# Fitting a helical minibinder to an EF-hand protein

How do you hold on to a surface that is both oily and charged? Hydrophobic side chains favor close-fitting partners that shield them from water, while charged ones need water or a suitable polar partner. Our site mixes the two, mostly along helices, and belongs to an EF-hand domain-containing protein from a Gammaproteobacteria bacterium.

Here is the target: MKKLDPDRIASIRENFDFFDEDHNAHIDLEEFTKLLKVIAPRSTDQEAKVGFELIDADSNGYIDFDEFIIWWESCWWEFVADDND

And here is our 93-residue starting binder: SRRRAFLRRANNLRGELLLLFARAAKRLGKEGYREEINRLAERLREIMKRDARSARVSREGRRTLEEMIELAAKISPELAARSRRLIDRFLAQ

This is the structural model for those sequences.
């Protein structure tokens, strides 16, 4: 049985946990905005809000780990469009 | 397309490295490296956009990834080892 790459999952988990400051297994919009400032320093708060709403498919106000992994693996960078800013 | 898939993988690697570097630099009180980190990551972005035309990592791309590892080593040996593992995974695909 093929397993997911544990090192990759662990690395993504560390990033998730770093921004999940109260350790409730959720990232809210403010935490997500901080994350975007690291990986896309020129991102705006509006871009963060749009991206957050895209990831939070059930609109419960939080990103959980499963949603975070899916988004991270989908190459979100292309939709932030750094080249167009 | 092969070009789009390559760019997806390359952008994910760059984002993962940036987060790994940012976390390590903050933990170790070495945030003075931020400008150099960002400059090298931007250079990597430009090279990978060119490499996407063939969907293969060029010699220049491999050299820049090694420079990322060298920068990581200035921050800590652990960061260099973790960066190497991410880069090796990327290159294996």
């Amino acid at each position: 049985m093929k397993k997911l790459d544990p090192d990759r999952i662990a690395s993504i988990r560390e990033n998730f946990d770093f921004f999940d400051e109260d350790h409730n297994a959720h990232i809210d919009l403010e935490e997500f905005t901080k994350l975007l400032k690291v990986i896309a320093p020129r991102s705006t708060d509006q871009e963060a809000k749009v991206g957050f709403e895209l990831i939070d498919a059930d609109s419960n106000g939080y990103i959980d780990f499963d949603e975070f992994i899916i988004w991270w693996e989908s190459c979100w960078w292309e939709f932030v469009a750094d080249d167009n800013d | 397309s092969r070009r789009r898939a390559f760019l997806r993988r390359a952008n994910n690697l760059r984002g993962e490295l940036l987060l790994l570097f940012a976390r390590a630099a903050k933990r170790l009180g070495k945030e003075g490296y931020r400008e150099e980190i960002n400059r090298l990551a931007e250079r990597l972005r430009e090279i990978m956009k060119r490499d996407a035309r063939s969907a293969r990592v060029s010699r220049e791309g491999r050299r820049t990834l090694e420079e990322m590892i060298e920068l990581a080593a200035k921050i800590s040996p652990e960061l260099a080892a973790r960066s190497r593992r991410l880069i090796d995974r990327f290159l294996a695909q």

Every structure and every change in binding you will meet is computed, with nothing measured. Each trial makes substitutions in the best design so far, which I call the template, and is judged against it.

## The middle of helix 1

We begin on the binder's first helix, with glutamate 16 to glutamine and arginine 23 to lysine. The predicted verdict is much weaker binding. In the template, Glu16 forms a salt bridge with the target's Arg8 and rests against its Trp72. The binder's Arg23 pairs with the target's Glu14, hydrogen-bonds to its Asn15 and lies against its Phe18. Glutamine gives up a charge and lysine has fewer hydrogen-bond donors, so either could matter, and the variant has no reliable placement to inspect.

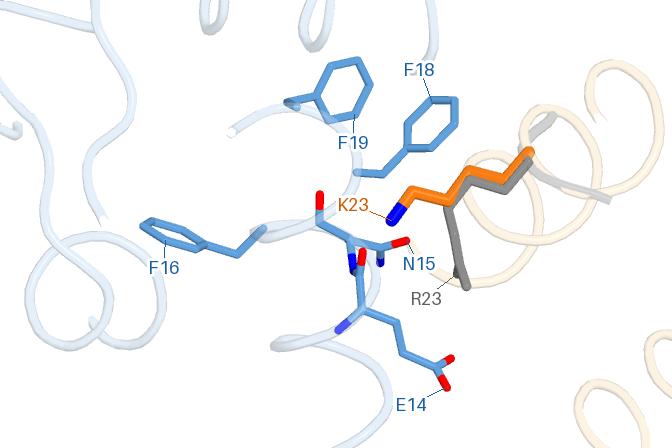
Arginine 23 to lysine, overlaid on the template's pose, with the old side chain gray, the new one orange and target residues, including Glu14, Asn15 and Phe18, blue. Dashes in these pictures mark polar contacts in a single prediction; the text follows the consensus of the predictions, so the two can differ.

Trial 2 combines leucine 18 to phenylalanine with leucine 19 to histidine. This variant is modelled as a severely compromised binder. The original Leu18 touches the target's Ile39, while Leu19 nestles among the target's Asn15, Phe19, Val38, Ile39 and Trp72. A polar ring seems ill-suited to that largely oily pocket, but with two substitutions and no credible complex, we cannot assign the blame.

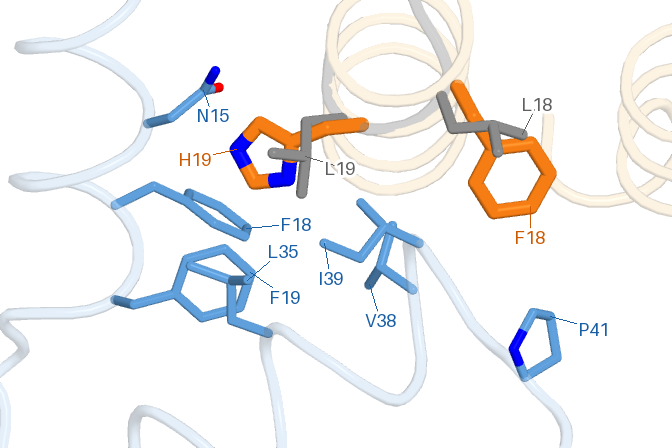
Leucine 18 to phenylalanine and leucine 19 to histidine, overlaid on the template's pose near the target's Phe19, Val38 and Ile39.

Trial 3 takes leucine 19 to tyrosine by itself. It should, by prediction, bind far less tightly than the template. No dependable pose emerges, and I infer that the pocket that accepts leucine has little room for a long, rigid ring.

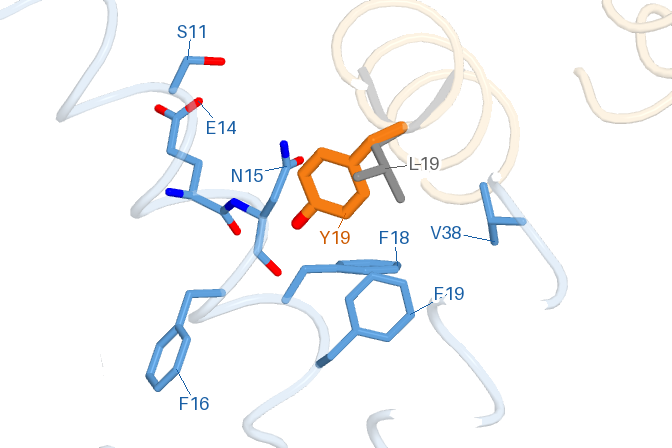
Leucine 19 to tyrosine, overlaid on the template's pose near the target's Asn15, Phe19 and Val38.

Next comes glutamate 16 to tyrosine, and the computed effect on binding is strongly unfavorable. Tyrosine cannot make the salt bridge to the target's Arg8, and it brings bulk next to the target's Trp72. Either might explain why the variant finds no convincing placement.

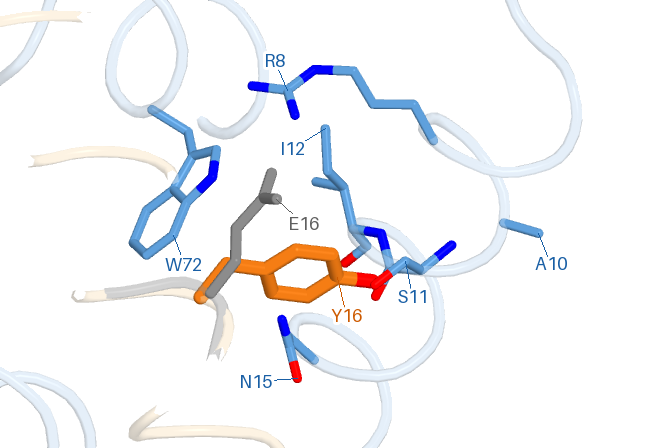
Glutamate 16 to tyrosine, overlaid on the template's pose near the target's Arg8, Ser11 and Trp72.

## Around the target's phenylalanines

Trial 5 changes alanine 22 to phenylalanine, further along helix 1. Predicted engagement with the target intensifies. Alanine's methyl group reaches only the target's Val38, whereas the ring keeps that contact and extends to the target's Phe18 and Phe19. It appears to cover hydrophobic surface that alanine leaves unused. Phe22 joins the template.

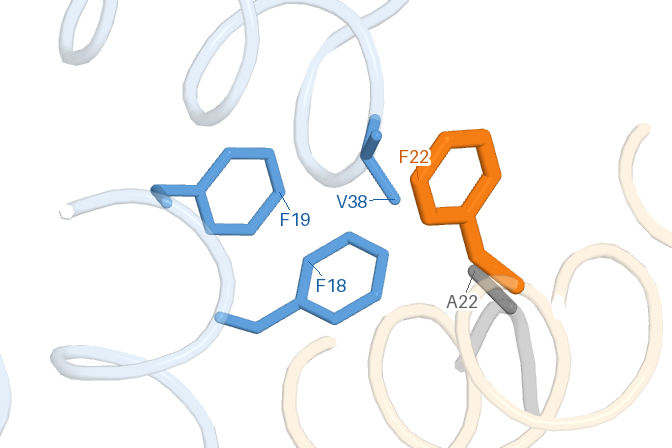
Alanine 22 to phenylalanine, with the target's Phe18, Phe19 and Val38.

Now we move one turn back, for leucine 19 to phenylalanine. The modelled verdict is a steep drop in binding. Leucine's snug contacts give way to a complex that cannot be placed with confidence. Phenylalanine has no hydroxyl and is thoroughly hydrophobic, so size and shape look like the obstacle in this pocket.

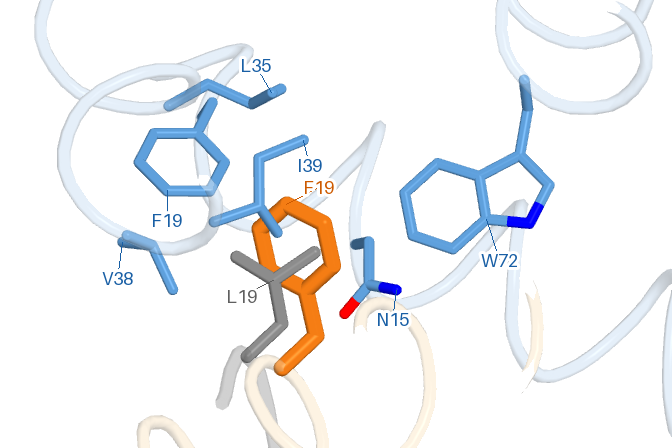
Leucine 19 to phenylalanine, amid the target's Phe19, Val38, Ile39 and Trp72.

Trial 7 pairs glutamate 16 to aspartate with phenylalanine 22 to tryptophan. The calculation makes this a much poorer binder. Asp16 preserves the salt bridge to the target's Arg8, though it hydrogen-bonds to the target's Trp72 where glutamate, in this template, reaches Ser11. The binder's Trp22 keeps Val38 but loses both target phenylalanines. That lost packing is a plausible cause, although the shorter acid may contribute.

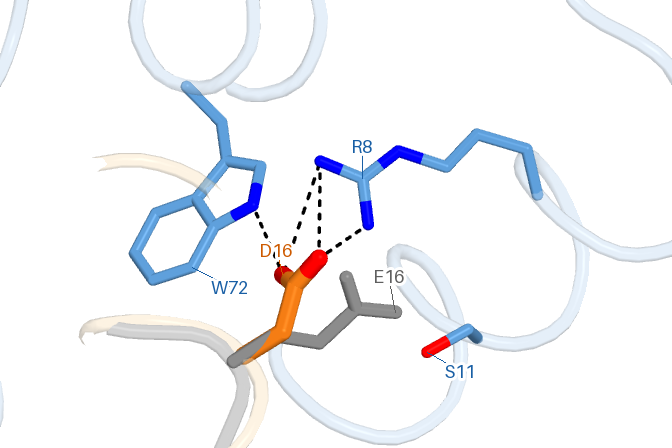
Glutamate 16 to aspartate, with the target's Arg8, Ser11 and Trp72.

Trial 8 revisits leucine 19 to tyrosine, now with Phe22 in the binder. We expect it to bind far more weakly than the template. Again there is no trustworthy pose, so the extra packing nearby does not seem to make the leucine's pocket more tolerant.

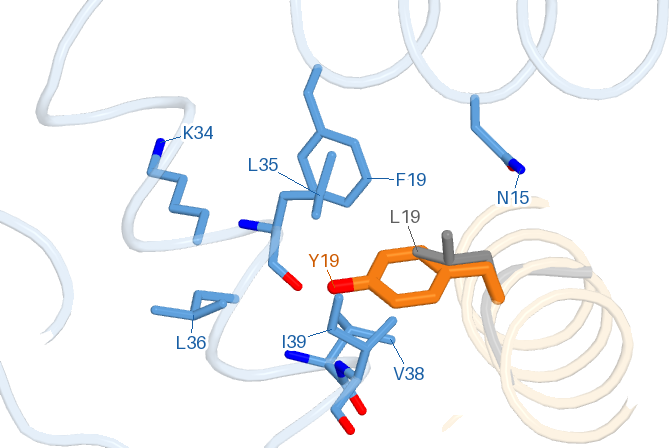
Leucine 19 to tyrosine, overlaid on the template's pose near the target's Phe19, Leu35, Val38 and Ile39.

## The edges of the interface

Earlier in helix 1, trial 9 takes asparagine 11 to tyrosine. The predicted effect on binding is favorable. Asparagine touches only the target's Trp77. Tyrosine instead lies against the target's Cys75, Glu78, Phe79 and Asp82, and hydrogen-bonds to that aspartate. A ring with a polar tip seems well matched to this partly oily, partly acidic surface. The binder's Leu7 also meets the target's Phe79, and its Arg45 engages Glu78 through both charge and backbone. We carry Tyr11 forward.

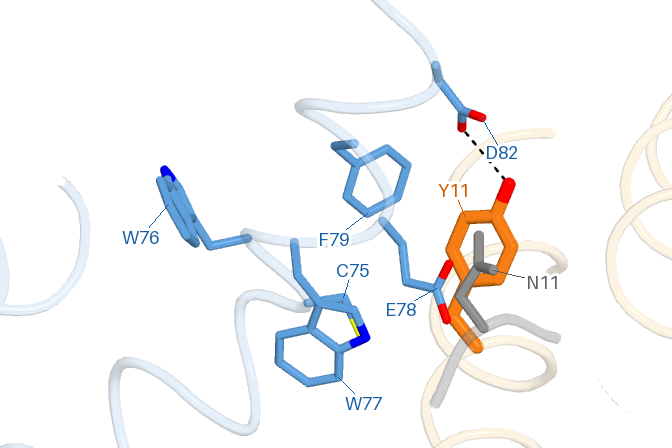
Asparagine 11 to tyrosine, with the target's Cys75, Trp77, Glu78, Phe79 and Asp82.

Trial 10 makes asparagine 12 to arginine together with phenylalanine 22 to alanine. In the model, engagement with the target fades. Asn12 rests on the target's Cys75. Arginine reaches the target's Trp76, pairs with Glu73 and hydrogen-bonds to the backbone of Trp72 and Glu73, but also approaches the target's positively charged Arg8. Meanwhile the binder's Ala22 gives up the target's Phe18, the pose shifts, and Tyr11 slips off the target's Cys75. Repulsion and lost packing could both outweigh the new bonds.

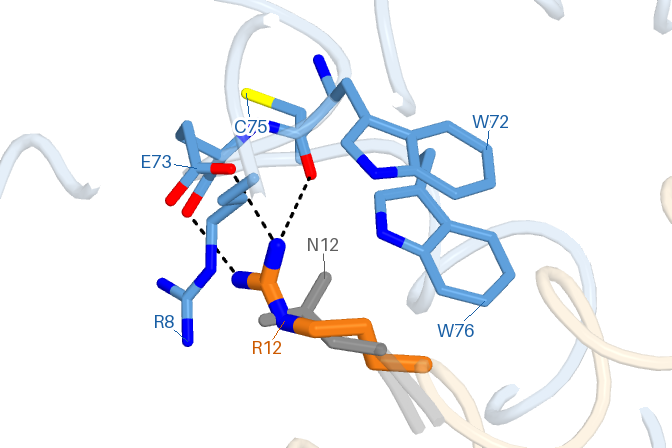
Asparagine 12 to arginine, with the target's Arg8, Trp72, Glu73, Cys75 and Trp76.

Over on helix 4, we try arginine 89 to lysine. The computed verdict is that binding holds steady. Both side chains form a salt bridge with the target's Asp5, which suggests that either positive group serves here. The template keeps its arginine.

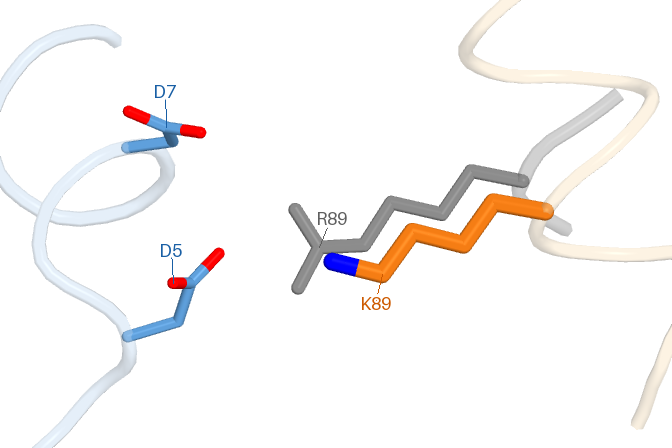
Arginine 89 to lysine, with the target's Asp5 and Asp7.

Trial 12 is phenylalanine 22 to methionine, and the variant behaves computationally as a weaker binder. Methionine retains the target's Val38 but misses its Phe18, and a new salt bridge from the binder's Arg45 to the target's Asp85 does not make up the difference. Alanine, tryptophan and methionine all miss that ring, so phenylalanine's particular shape appears to count.

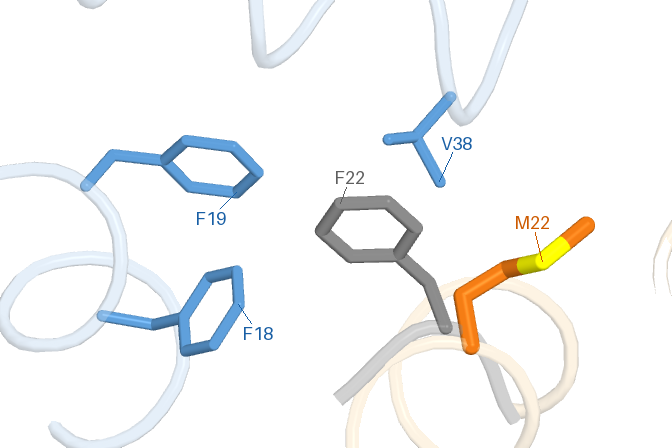
Phenylalanine 22 to methionine, with the target's Phe18, Phe19 and Val38.

## Where polar and hydrophobic contacts meet

Trial 13 combines arginine 23 to tyrosine with asparagine 38 to leucine, the latter on helix 2. The variant is expected to bind much less tightly than the template. The binder's Asn38 only grazes the target's Pro41, whereas its Arg23 has the salt bridge to Glu14, the hydrogen bond to Asn15 and the packing on Phe18. I suspect the loss of arginine, but this pair yields no reliable complex and cannot settle the matter.

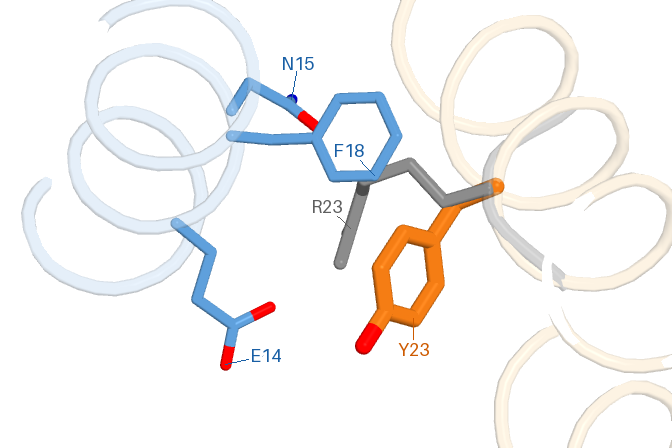
Arginine 23 to tyrosine, overlaid on the template's pose near the target's Glu14, Asn15 and Phe18.

Trial 14 changes only arginine 23 to glutamine. Its modelled effect on binding is unfavorable. Glutamine still hydrogen-bonds to the target's Asn15 and lies against its Phe18, but the salt bridge to Glu14 is gone. That is our cleanest evidence so far that the charge pair contributes.

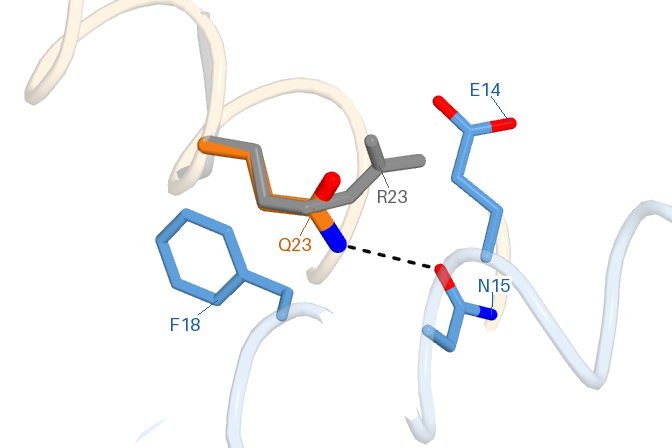
Arginine 23 to glutamine, with the target's Glu14, Asn15 and Phe18.

Next we take leucine 19 to isoleucine along with arginine 89 to glutamate. Predicted engagement with the target weakens. Isoleucine, which branches closer to the backbone, keeps most of leucine's neighbors but loses the target's Val38. The binder's Glu89 cannot pair with the target's Asp5 and finds no lasting partner. The binder's Arg8 also loses its hydrogen bond to the backbone of the target's Glu73. We cannot divide the cost between the two substitutions.

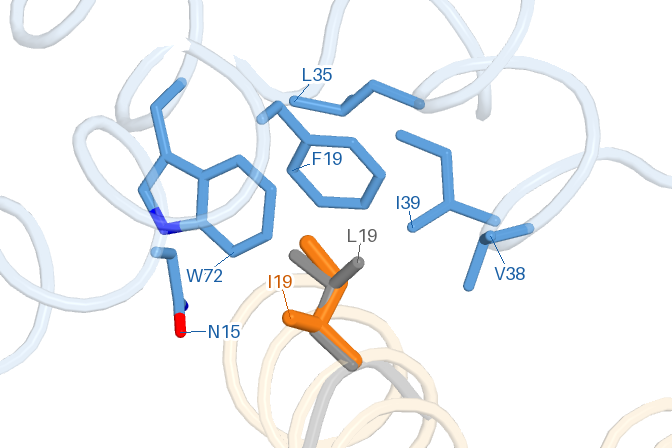
Leucine 19 to isoleucine, amid the target's Asn15, Phe19, Val38, Ile39 and Trp72.

## Along the contact face of helix 1

Trial 16 is asparagine 12 to glycine, and the predicted verdict is weaker binding. The contact with the target's Cys75 disappears, leaving only a brush with its Trp76. As the pose shifts, the binder's Tyr11 loses the target's Cys75 and Glu78, and its Leu7 loses Phe79, though some new packing forms elsewhere. The side chain at 12 may help seat this stretch, and glycine also tends to loosen helices.

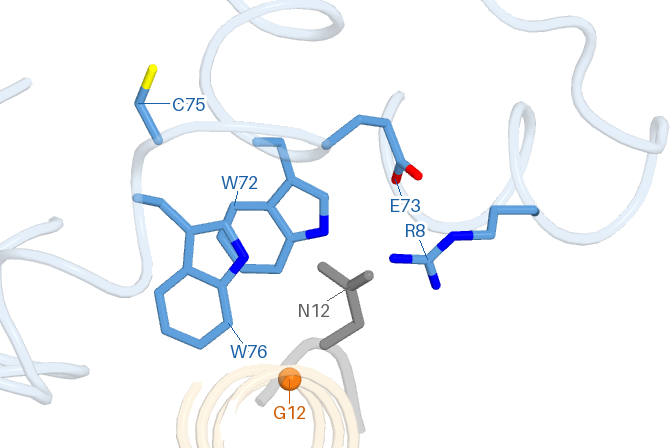
Asparagine 12 to glycine, with the target's Trp72, Glu73, Cys75 and Trp76.

Trial 17 joins arginine 8 to phenylalanine with asparagine 12 to histidine. The variant is modelled as an improved binder. At binder position 8, a hydrogen bond to the backbone of the target's Glu73 gives way to packing on Ser74, Cys75 and Phe79. The binder's His12 keeps Cys75, adds packing on the target's Arg8, Trp72 and Glu73, and hydrogen-bonds to that arginine and to the backbone of the other two. Often uncharged, histidine may offer the backbone bonds we saw with arginine without the repulsion. The binder's Leu7 lets go of the target's Phe79, while its Arg45 gains a salt bridge to Asp85. Neither substitution earns the credit alone, and both enter the template.

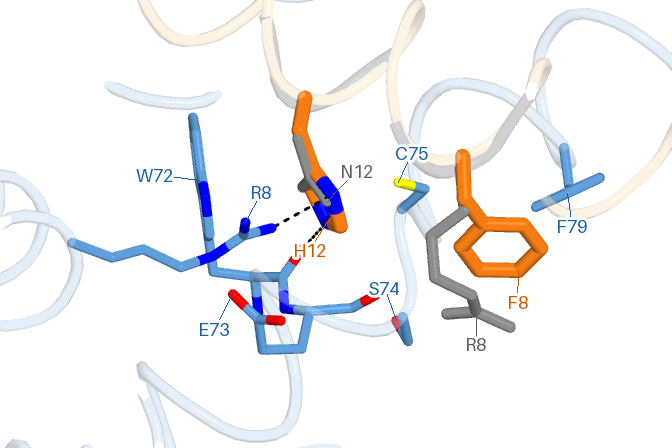
Arginine 8 to phenylalanine and asparagine 12 to histidine, with the target's Arg8, Trp72, Glu73, Ser74, Cys75 and Phe79.

Trial 18 takes arginine 23 to valine. By prediction, it should bind far less tightly than the template. Valine still touches the target's Phe18 but loses Glu14 and Asn15. The binder's Arg27 picks up a salt bridge to Glu14 and its Lys26 leans on Phe18, without rescuing the result. Glutamine, which keeps the Asn15 bond, costs less on its own template, suggesting that both polar interactions matter.

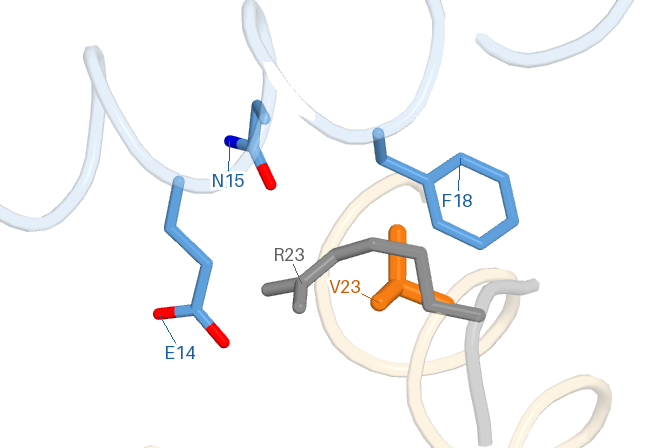
Arginine 23 to valine, with the target's Glu14, Asn15 and Phe18.

## What this target wants

The best design overall comes from trial 17. It carries Phe8, Tyr11, His12 and Phe22, has a confidently modelled interface, and is predicted to bind far better than our starting point.

Its sequence is: SRRRAFLFRAYHLRGELLLLFFRAAKRLGKEGYREEINRLAERLREIMKRDARSARVSREGRRTLEEMIELAAKISPELAARSRRLIDRFLAQ

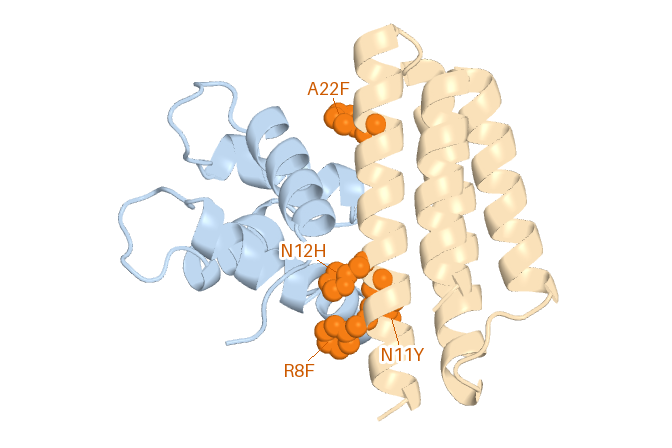
The final complex, with the target pale blue, the binder pale orange and side chains that differ from the start as orange spheres.

The predictions favor a binder whose first helix carries the interface. At its center they favor leucine at 19, in the pocket lined by the target's Phe19, Val38, Ile39 and Trp72, and phenylalanine at 22, spanning the target's Phe18 and Val38. Beside these, arginine at 23 supplies charge, hydrogen bonding and packing together. Glutamate at 16 is worth keeping, although only tyrosine is tested there alone.

Earlier in the helix, they favor tyrosine at 11, reaching the target's Phe79 and Asp82, and the pairing of phenylalanine at 8 with histidine at 12 around the target's Cys75. The binder's Arg45, Lys49 and Arg82 meet target acids at the edges, though no trial tests them.

They argue against rings at binder positions 16 and 19, glycine at 12, side chains at 22 that miss the target's Phe18, and giving up arginine at 23. On this surface, the calculations favor aromatic rings where there is open area to cover, while the fitted leucine and its charged neighbors stay as they are.